# Tuning a minibinder against an Rrf2 family regulator

The starting design is a 63-residue minibinder: SSELELILAIVALVALILKLFAREKGHAKTANIHFRDDDDPDDDIYVRVRVDKDGKLSITITQ

Its target is an Rrf2 family transcriptional regulator from the Rhizobium/Agrobacterium group: MHLKRQTEIAFGILAVCARQGNEIVSVQKVSQEIGSTKDHTYQVVALLARNGLLLSERGPGGGLKLAREPEAVKLTEVLRLIQPELLGEGADNLPSPQSDAEALLGRIVSTTSSFFARLLDRFTVADLIAPDSNLRVSCLDCGLMASRHQATISMADDDQPQPLVARQSGYRS

Backbone model:
Amino acid sequence: MHLKRQTEIAFGILAVCARQGNEIVSVQKVSQEIGSTKDHTYQVVALLARNGLLLSERGPGGGLKLAREPEAVKLTEVLRLIQPELLGEGADNLPSPQSDAEALLGRIVSTTSSFFARLLDRFTVADLIAPDSNLRVSCLDCGLMASRHQATISMADDDQPQPLVARQSGYRS
Amino acid sequence: SSELELILAIVALVALILKLFAREKGHAKTANIHFRDDDDPDDDIYVRVRVDKDGKLSITITQ
Repeated sequence: MHLKRQTEIAFGILAVCARQGNEIVSVQKVSQEIGSTKDHTYQVVALLARNGLLLSERGPGGGLKLAREPEAVKLTEVLRLIQPELLGEGADNLPSPQSDAEALLGRIVSTTSSFFARLLDRFTVADLIAPDSNLRVSCLDCGLMASRHQATISMADDDQPQPLVARQSGYRS
Repeated sequence: SSELELILAIVALVALILKLFAREKGHAKTANIHFRDDDDPDDDIYVRVRVDKDGKLSITITQ
């Protein structure tokens, strides 16, 4: 289970644009910040724009900005567009299991995909760019096995950056 | 056991979310997962998951 490169690029584009607020960002700047080629960035931009997540302005001084408020764009919406298999979408097309081992794997995949979708649906594009805070997630809905184990998840910064006045002033805001 | 497999799958999904956030934030992210055993707290499992900005994963499991 992994994020496709296209998924990473999509979230990167949205994050760069969200950091700029209502200002237009050039595709060149976006591609540079996310570490992707301009061609690949353009391909993902077209997909996001077609689906109402991004505005693309053509011509001199053109560029990109978010089509919606960062707080209104759930991460599952982006993932459903690009990599829906991580949300368990499309599982209805799988053949019936031929063995107990296949049946067990199918239940694990279905349970984990449901958990991933519910967990990820609590985050928006705004959360990707916000100063991080501890977020606790209770796993009360993790299925039958979780009834014996309740999972509590918190996220925090591991390395708190030392504030450098010049460094903070030099980073574009 | 299927319980262990589910726990490991949850840990893998948390790692996936951390990879996304660490990449976009530009620094390492850590998640602390506490699996409570409602029947016996001595069977509680604590998992620390760390992902750096380059996607390097570190996992520590304790009881």

The binder's helix lays L13, I17 and F21 along a hydrophobic surface that includes target F115, F116, F123 and L128. Its first strand and flanking loops pair backbones with target Q150 through D158. All structures and binding outcomes here are computed, and none has been checked by experiment. Residues belong to the binder unless marked as the target's, and each design modifies the incumbent, the best so far.

## 1. L6A

Helix residue L6 only grazes target T111, T112 and M145. Can alanine stand in?

Prediction: The design scores below the start and cannot be placed confidently. Leucine's faint contacts do not explain the loss.

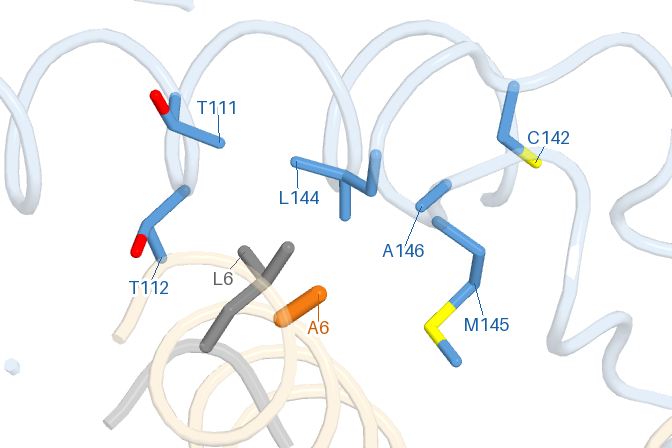
L6A near target T111, T112 and M145, with the old side chain gray, the new orange and the target blue. The close-ups each come from a single predicted structure, whose polar contacts are dashed; the text goes by what most predictions agree on, which may be fewer bonds.

## 2. A31N

On the first strand, A31 brushes target I153, S154 and M155. What does asparagine do?

Prediction: It makes a far poorer predicted binder, with no reliable pose. A larger polar group may disturb the strand or its packing.

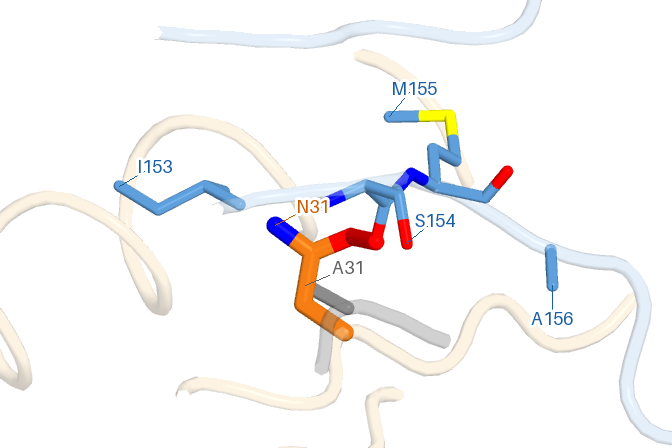
A31N beside target I153, S154 and M155.

## 3. E3D+R36P+D37R

Helix residue E3 forms a salt bridge with target R148. In a loop, R36 pairs backbones with target Q150, and D37 touches target H149. What if all three change?

Prediction: The design scores about level with the incumbent and is set aside. P36 rests against target Q150, while D3 and R37 make no lasting contact, suggesting the lost interactions are dispensable.

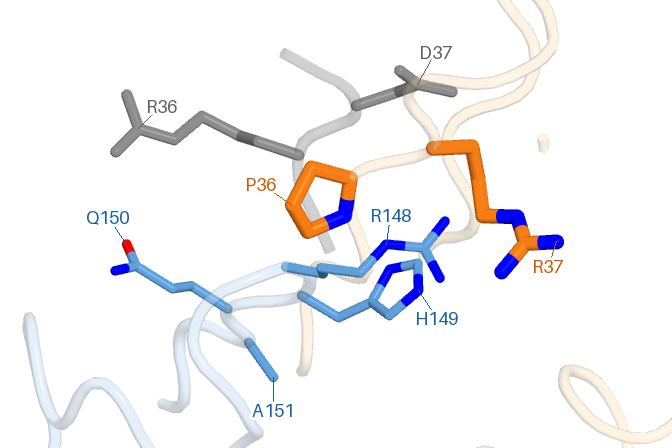
R36P+D37R near target R148, H149 and Q150.

## 4. E5D+E24M+A28L

In the helix, E5 touches target I108 and E24's backbone hydrogen-bonds to target R19. Loop residue A28 pairs backbones with target D158. How do these replacements fare?

Prediction: They score below the incumbent. The pose is uncertain, and no single mutation can be blamed.

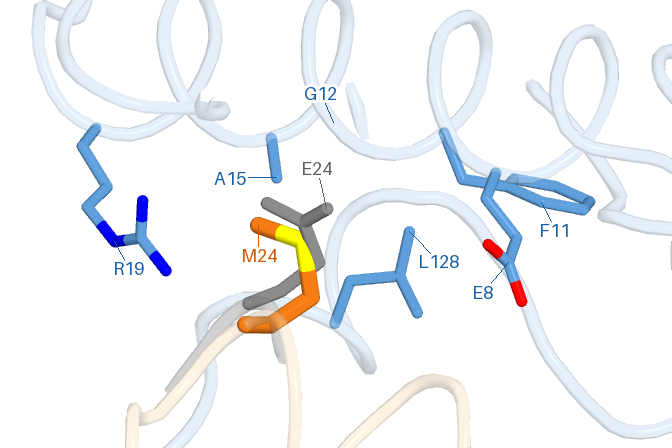
E24M near target F11, R19 and L128.

## 5. E24L

E24 reaches target R19 through its backbone. Does leucine suit this spot?

Prediction: This is a poorer predicted binder, lacking a dependable pose. Leucine could keep a backbone bond, so its bulk may be the difficulty.

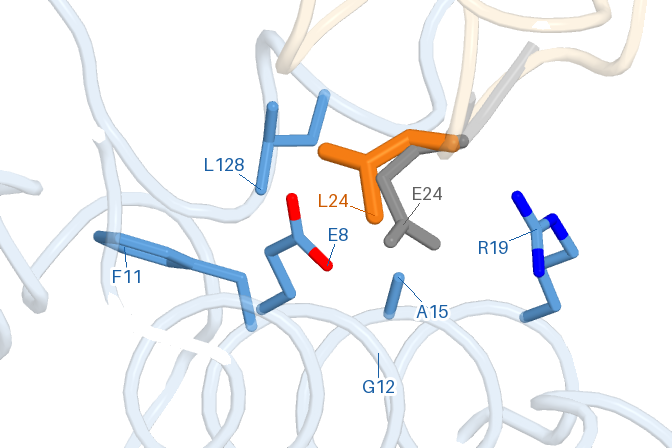
E24L laid onto the earlier design's pose, near target F11, G12 and R19.

## 6. L6E+N32D

L6 skims the target, while strand residue N32 pairs backbones with target S154. What happens when both become acidic?

Prediction: The design scores above the incumbent and replaces it. E6 lies against target L144 and M145 and hydrogen-bonds to the latter's backbone, plausibly anchoring the helix. D32 keeps the pairing, though this comparison cannot separate the mutations.

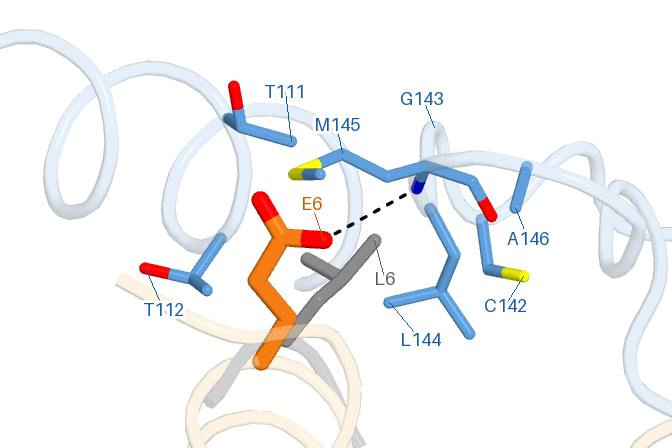
L6E beside target L144 and M145.

## 7. I33S

Strand residue I33 leans on target I153. Will serine serve?

Prediction: The design falls far below the incumbent, and its placement is unresolved. Serine probably sacrifices both hydrophobic packing and isoleucine's preference for strands.

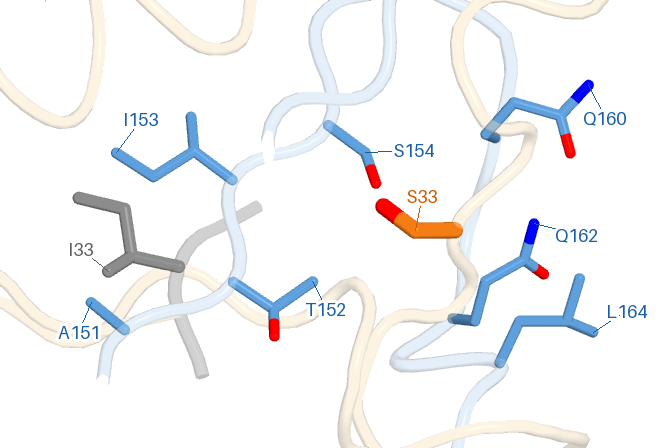
I33S overlaid on the earlier design's pose, near target A151 and I153.

## 8. L13A+K25N+K29R

In the helix, L13 touches target M1, T112 and F116, and K25 hydrogen-bonds to the backbone of target D127 and A130. Strand residue K29 forms a salt bridge with target D157. What does this trio do?

Prediction: A better predicted binder results, and all three mutations carry forward. A13 meets target F115 and F116, N25 makes only glancing contact, and R29 keeps the bridge. E5 gains a salt bridge with target R107, suggesting the helix settles differently, though the credit cannot be divided.

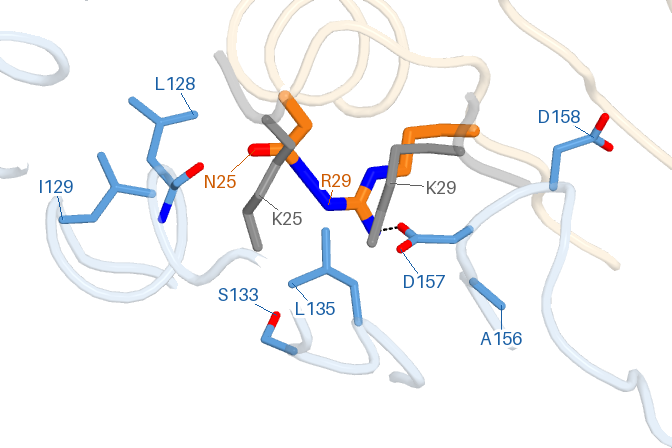
K25N+K29R with target L128, I129 and D157.

## 9. R36P

R36 hydrogen-bonds with target Q150, partly backbone to backbone. Does proline, which lacks a backbone NH, matter here?

Prediction: Little changes, and the incumbent stays. P36 touches target Q150 and its backbone bonds to target R148, perhaps compensating.

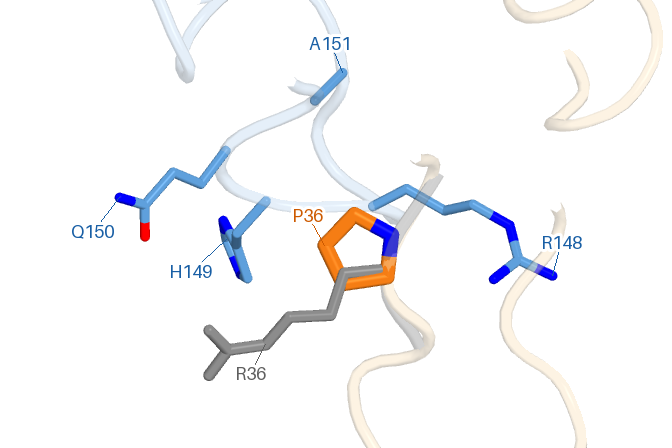
R36P beside target R148 and Q150.

## 10. E24V

E24 now touches target L128 besides bonding to target R19. How does valine compare?

Prediction: Valine scores above glutamate and is kept. V24 retains both contacts and adds target F11 and G12. A compact side chain seems to fit here, although the longer leucine was tried in an earlier background.

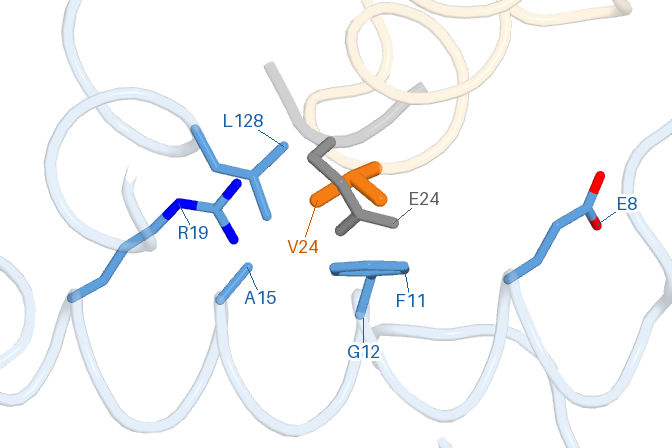
E24V among target F11, G12, R19 and L128.

## 11. L18I+V24S+R36H

Helix residue L18 touches target M155, V24 meets target F11, G12 and L128, and R36 pairs with target Q150. What follows from replacing them?

Prediction: The result is roughly a tie, leaving the incumbent in place. I18 and H36 preserve their contacts, and S24 still reaches target F11 and L128. Small size may matter more there than hydrophobicity.

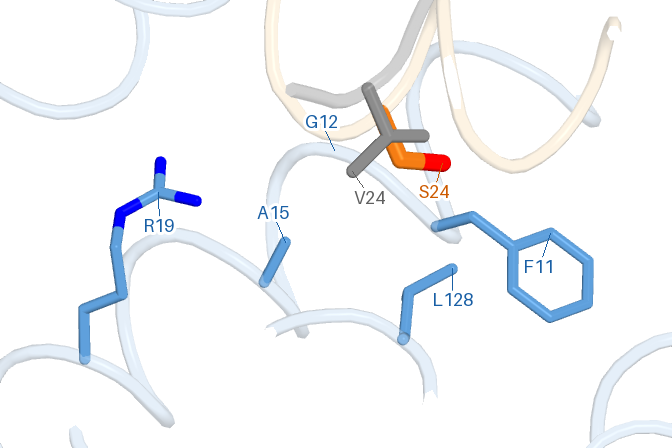
V24S near target F11 and L128.

## 12. A13M+L20M+V24M

Along the helix, A13 contacts target F115 and F116, L20 target L3 and F11, and V24 target F11, G12 and L128. How do three methionines fare?

Prediction: They give a far poorer predicted binder with no trustworthy pose. Their combined length may crowd the interface.

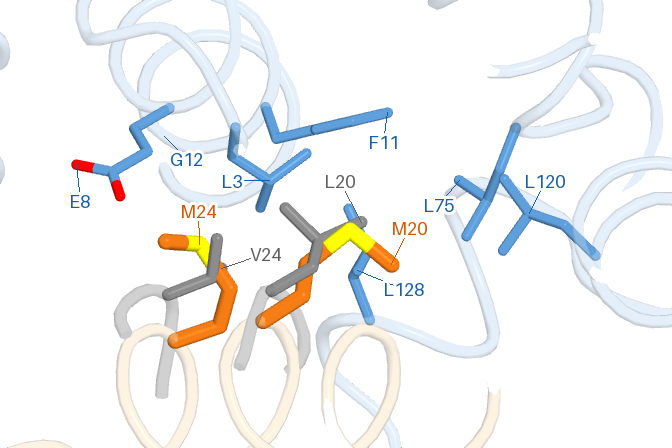
L20M+V24M near target L3, F11 and L128.

## 13. V24W

V24 sits against target F11, G12 and L128. What about tryptophan?

Prediction: It scores below the incumbent. W24 trades target L128 for target I34, and neighboring N25 loses hydrogen bonds to target R19 and L128. The large ring probably displaces the helix end.

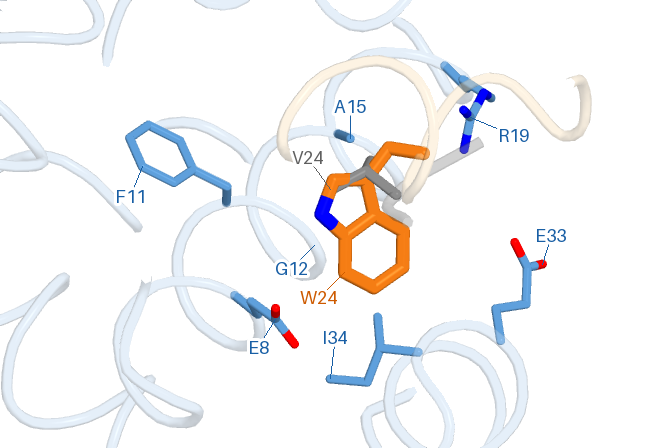
V24W near target F11, G12 and I34.

## 14. D32N

D32 pairs backbones with target S154. Does restoring asparagine make a difference?

Prediction: Hardly any, so D32 stays. The pairing survives, which suggests that L6E supplied the gain in design 6.

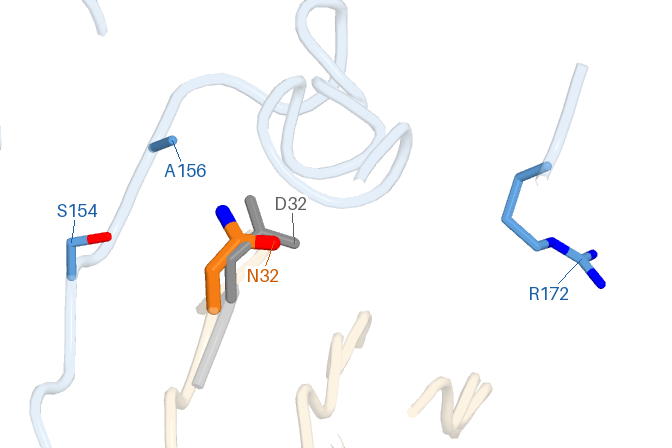
D32N beside target S154.

## 15. I10M

Helix residue I10 rests against target F115 and L144. How does unbranched methionine do?

Prediction: This better predicted binder becomes the incumbent. M10 keeps both partners and reaches target C142. The extra packing apparently outweighs lost links from D38 and D39 to target R148.

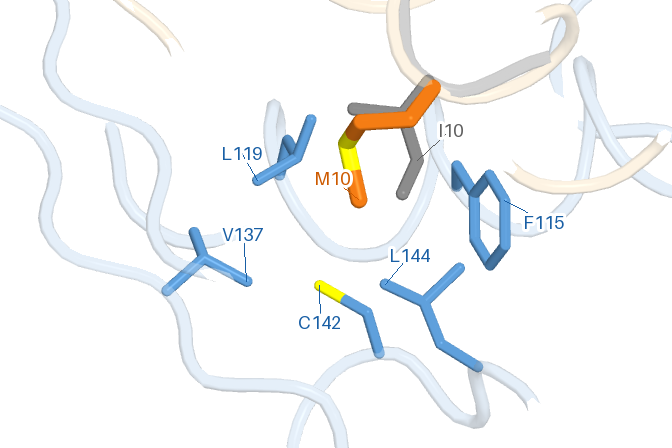
I10M among target F115, C142 and L144.

## 16. R23Y+T30H+H34N

Helix residue R23 forms a salt bridge with target E8 but lies near the like-charged target R5. On the strand, T30 and H34 now merely brush target S154 and Q150, respectively. What do these swaps bring?

Prediction: The design roughly matches the incumbent and is not adopted. Y23, H30 and N34 hydrogen-bond to the backbone of target I34, A156 and T152, respectively, perhaps only offsetting the lost bridge.

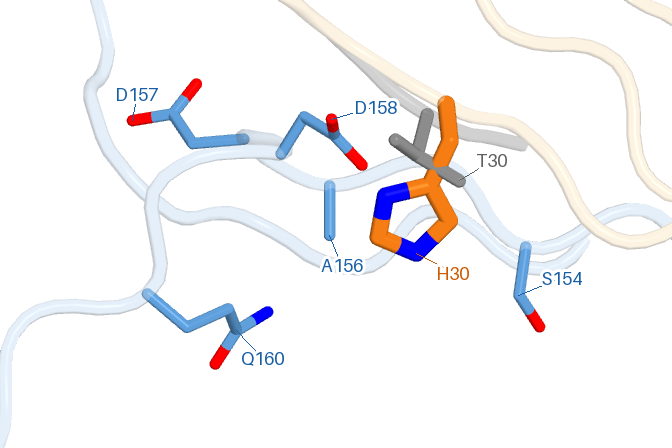
T30H near target A156 and D158.

## 17. F21R+H34R+R36E

Helix residue F21 nestles among target L75, F123, D127 and L128, while H34 and R36 touch the target only lightly. What happens with these charged replacements?

Prediction: The design scores far below the incumbent. R21 gains hydrogen bonds and a salt bridge with target D132 but leaves target L75 and F123. R34 and E36 make backbone bonds, while E5 loses its bridge. Lost aromatic packing is a likely cause, though F21R is not tested alone.

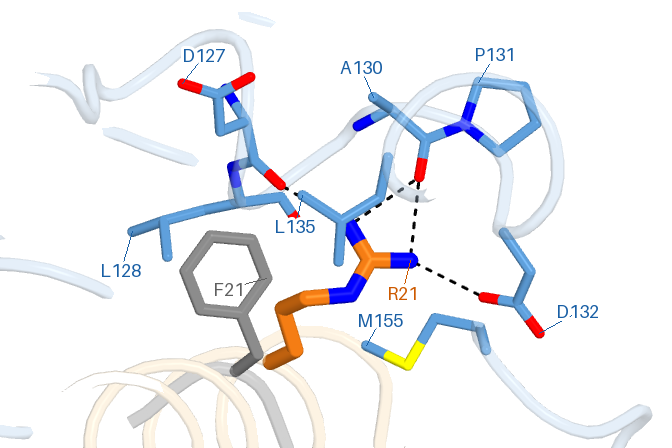
F21R near target D127, L128 and D132.

## The best design

Design 15 carries L6E+I10M+L13A+E24V+K25N+K29R+N32D. It is a far better predicted binder than the start, with a confidently modelled interface.

Its sequence is: SSELEEILAMVAAVALILKLFARVNGHARTADIHFRDDDDPDDDIYVRVRVDKDGKLSITITQ

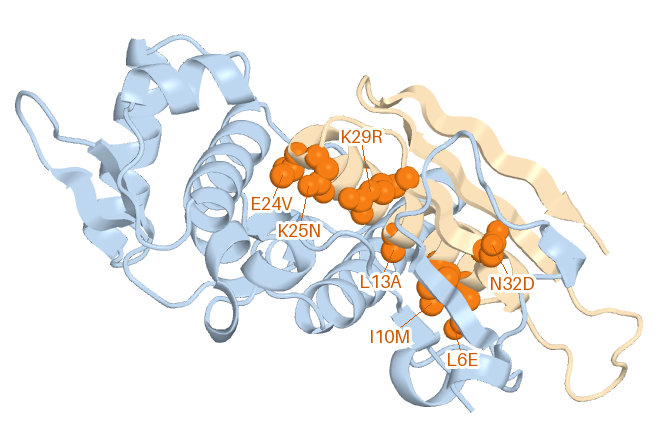
The final complex, with the target pale blue, the binder pale orange and side chains that differ from the start as orange spheres.

## What this target wants

The predictions favor a helix with a hydrophobic face: methionine at 10 reaching target C142, I17 and L20 on nonpolar patches, and phenylalanine at 21 against target L75 and F123. Alanine suits 13, though it is only tested alongside other mutations. Polar anchors flank this face, with E5 at target R107, E6 at the backbone of target M145, and N25 at target R19. Position 24 does best with a compact residue such as valine.

On the strand, the predictions favor alanine at 31 and hydrophobic isoleucine at 33, while position 32 and loop position 36 tolerate the swaps tried. They disfavor bulk at 24, asparagine at 31, serine at 33 and, less certainly, trading the ring at 21 for a charge.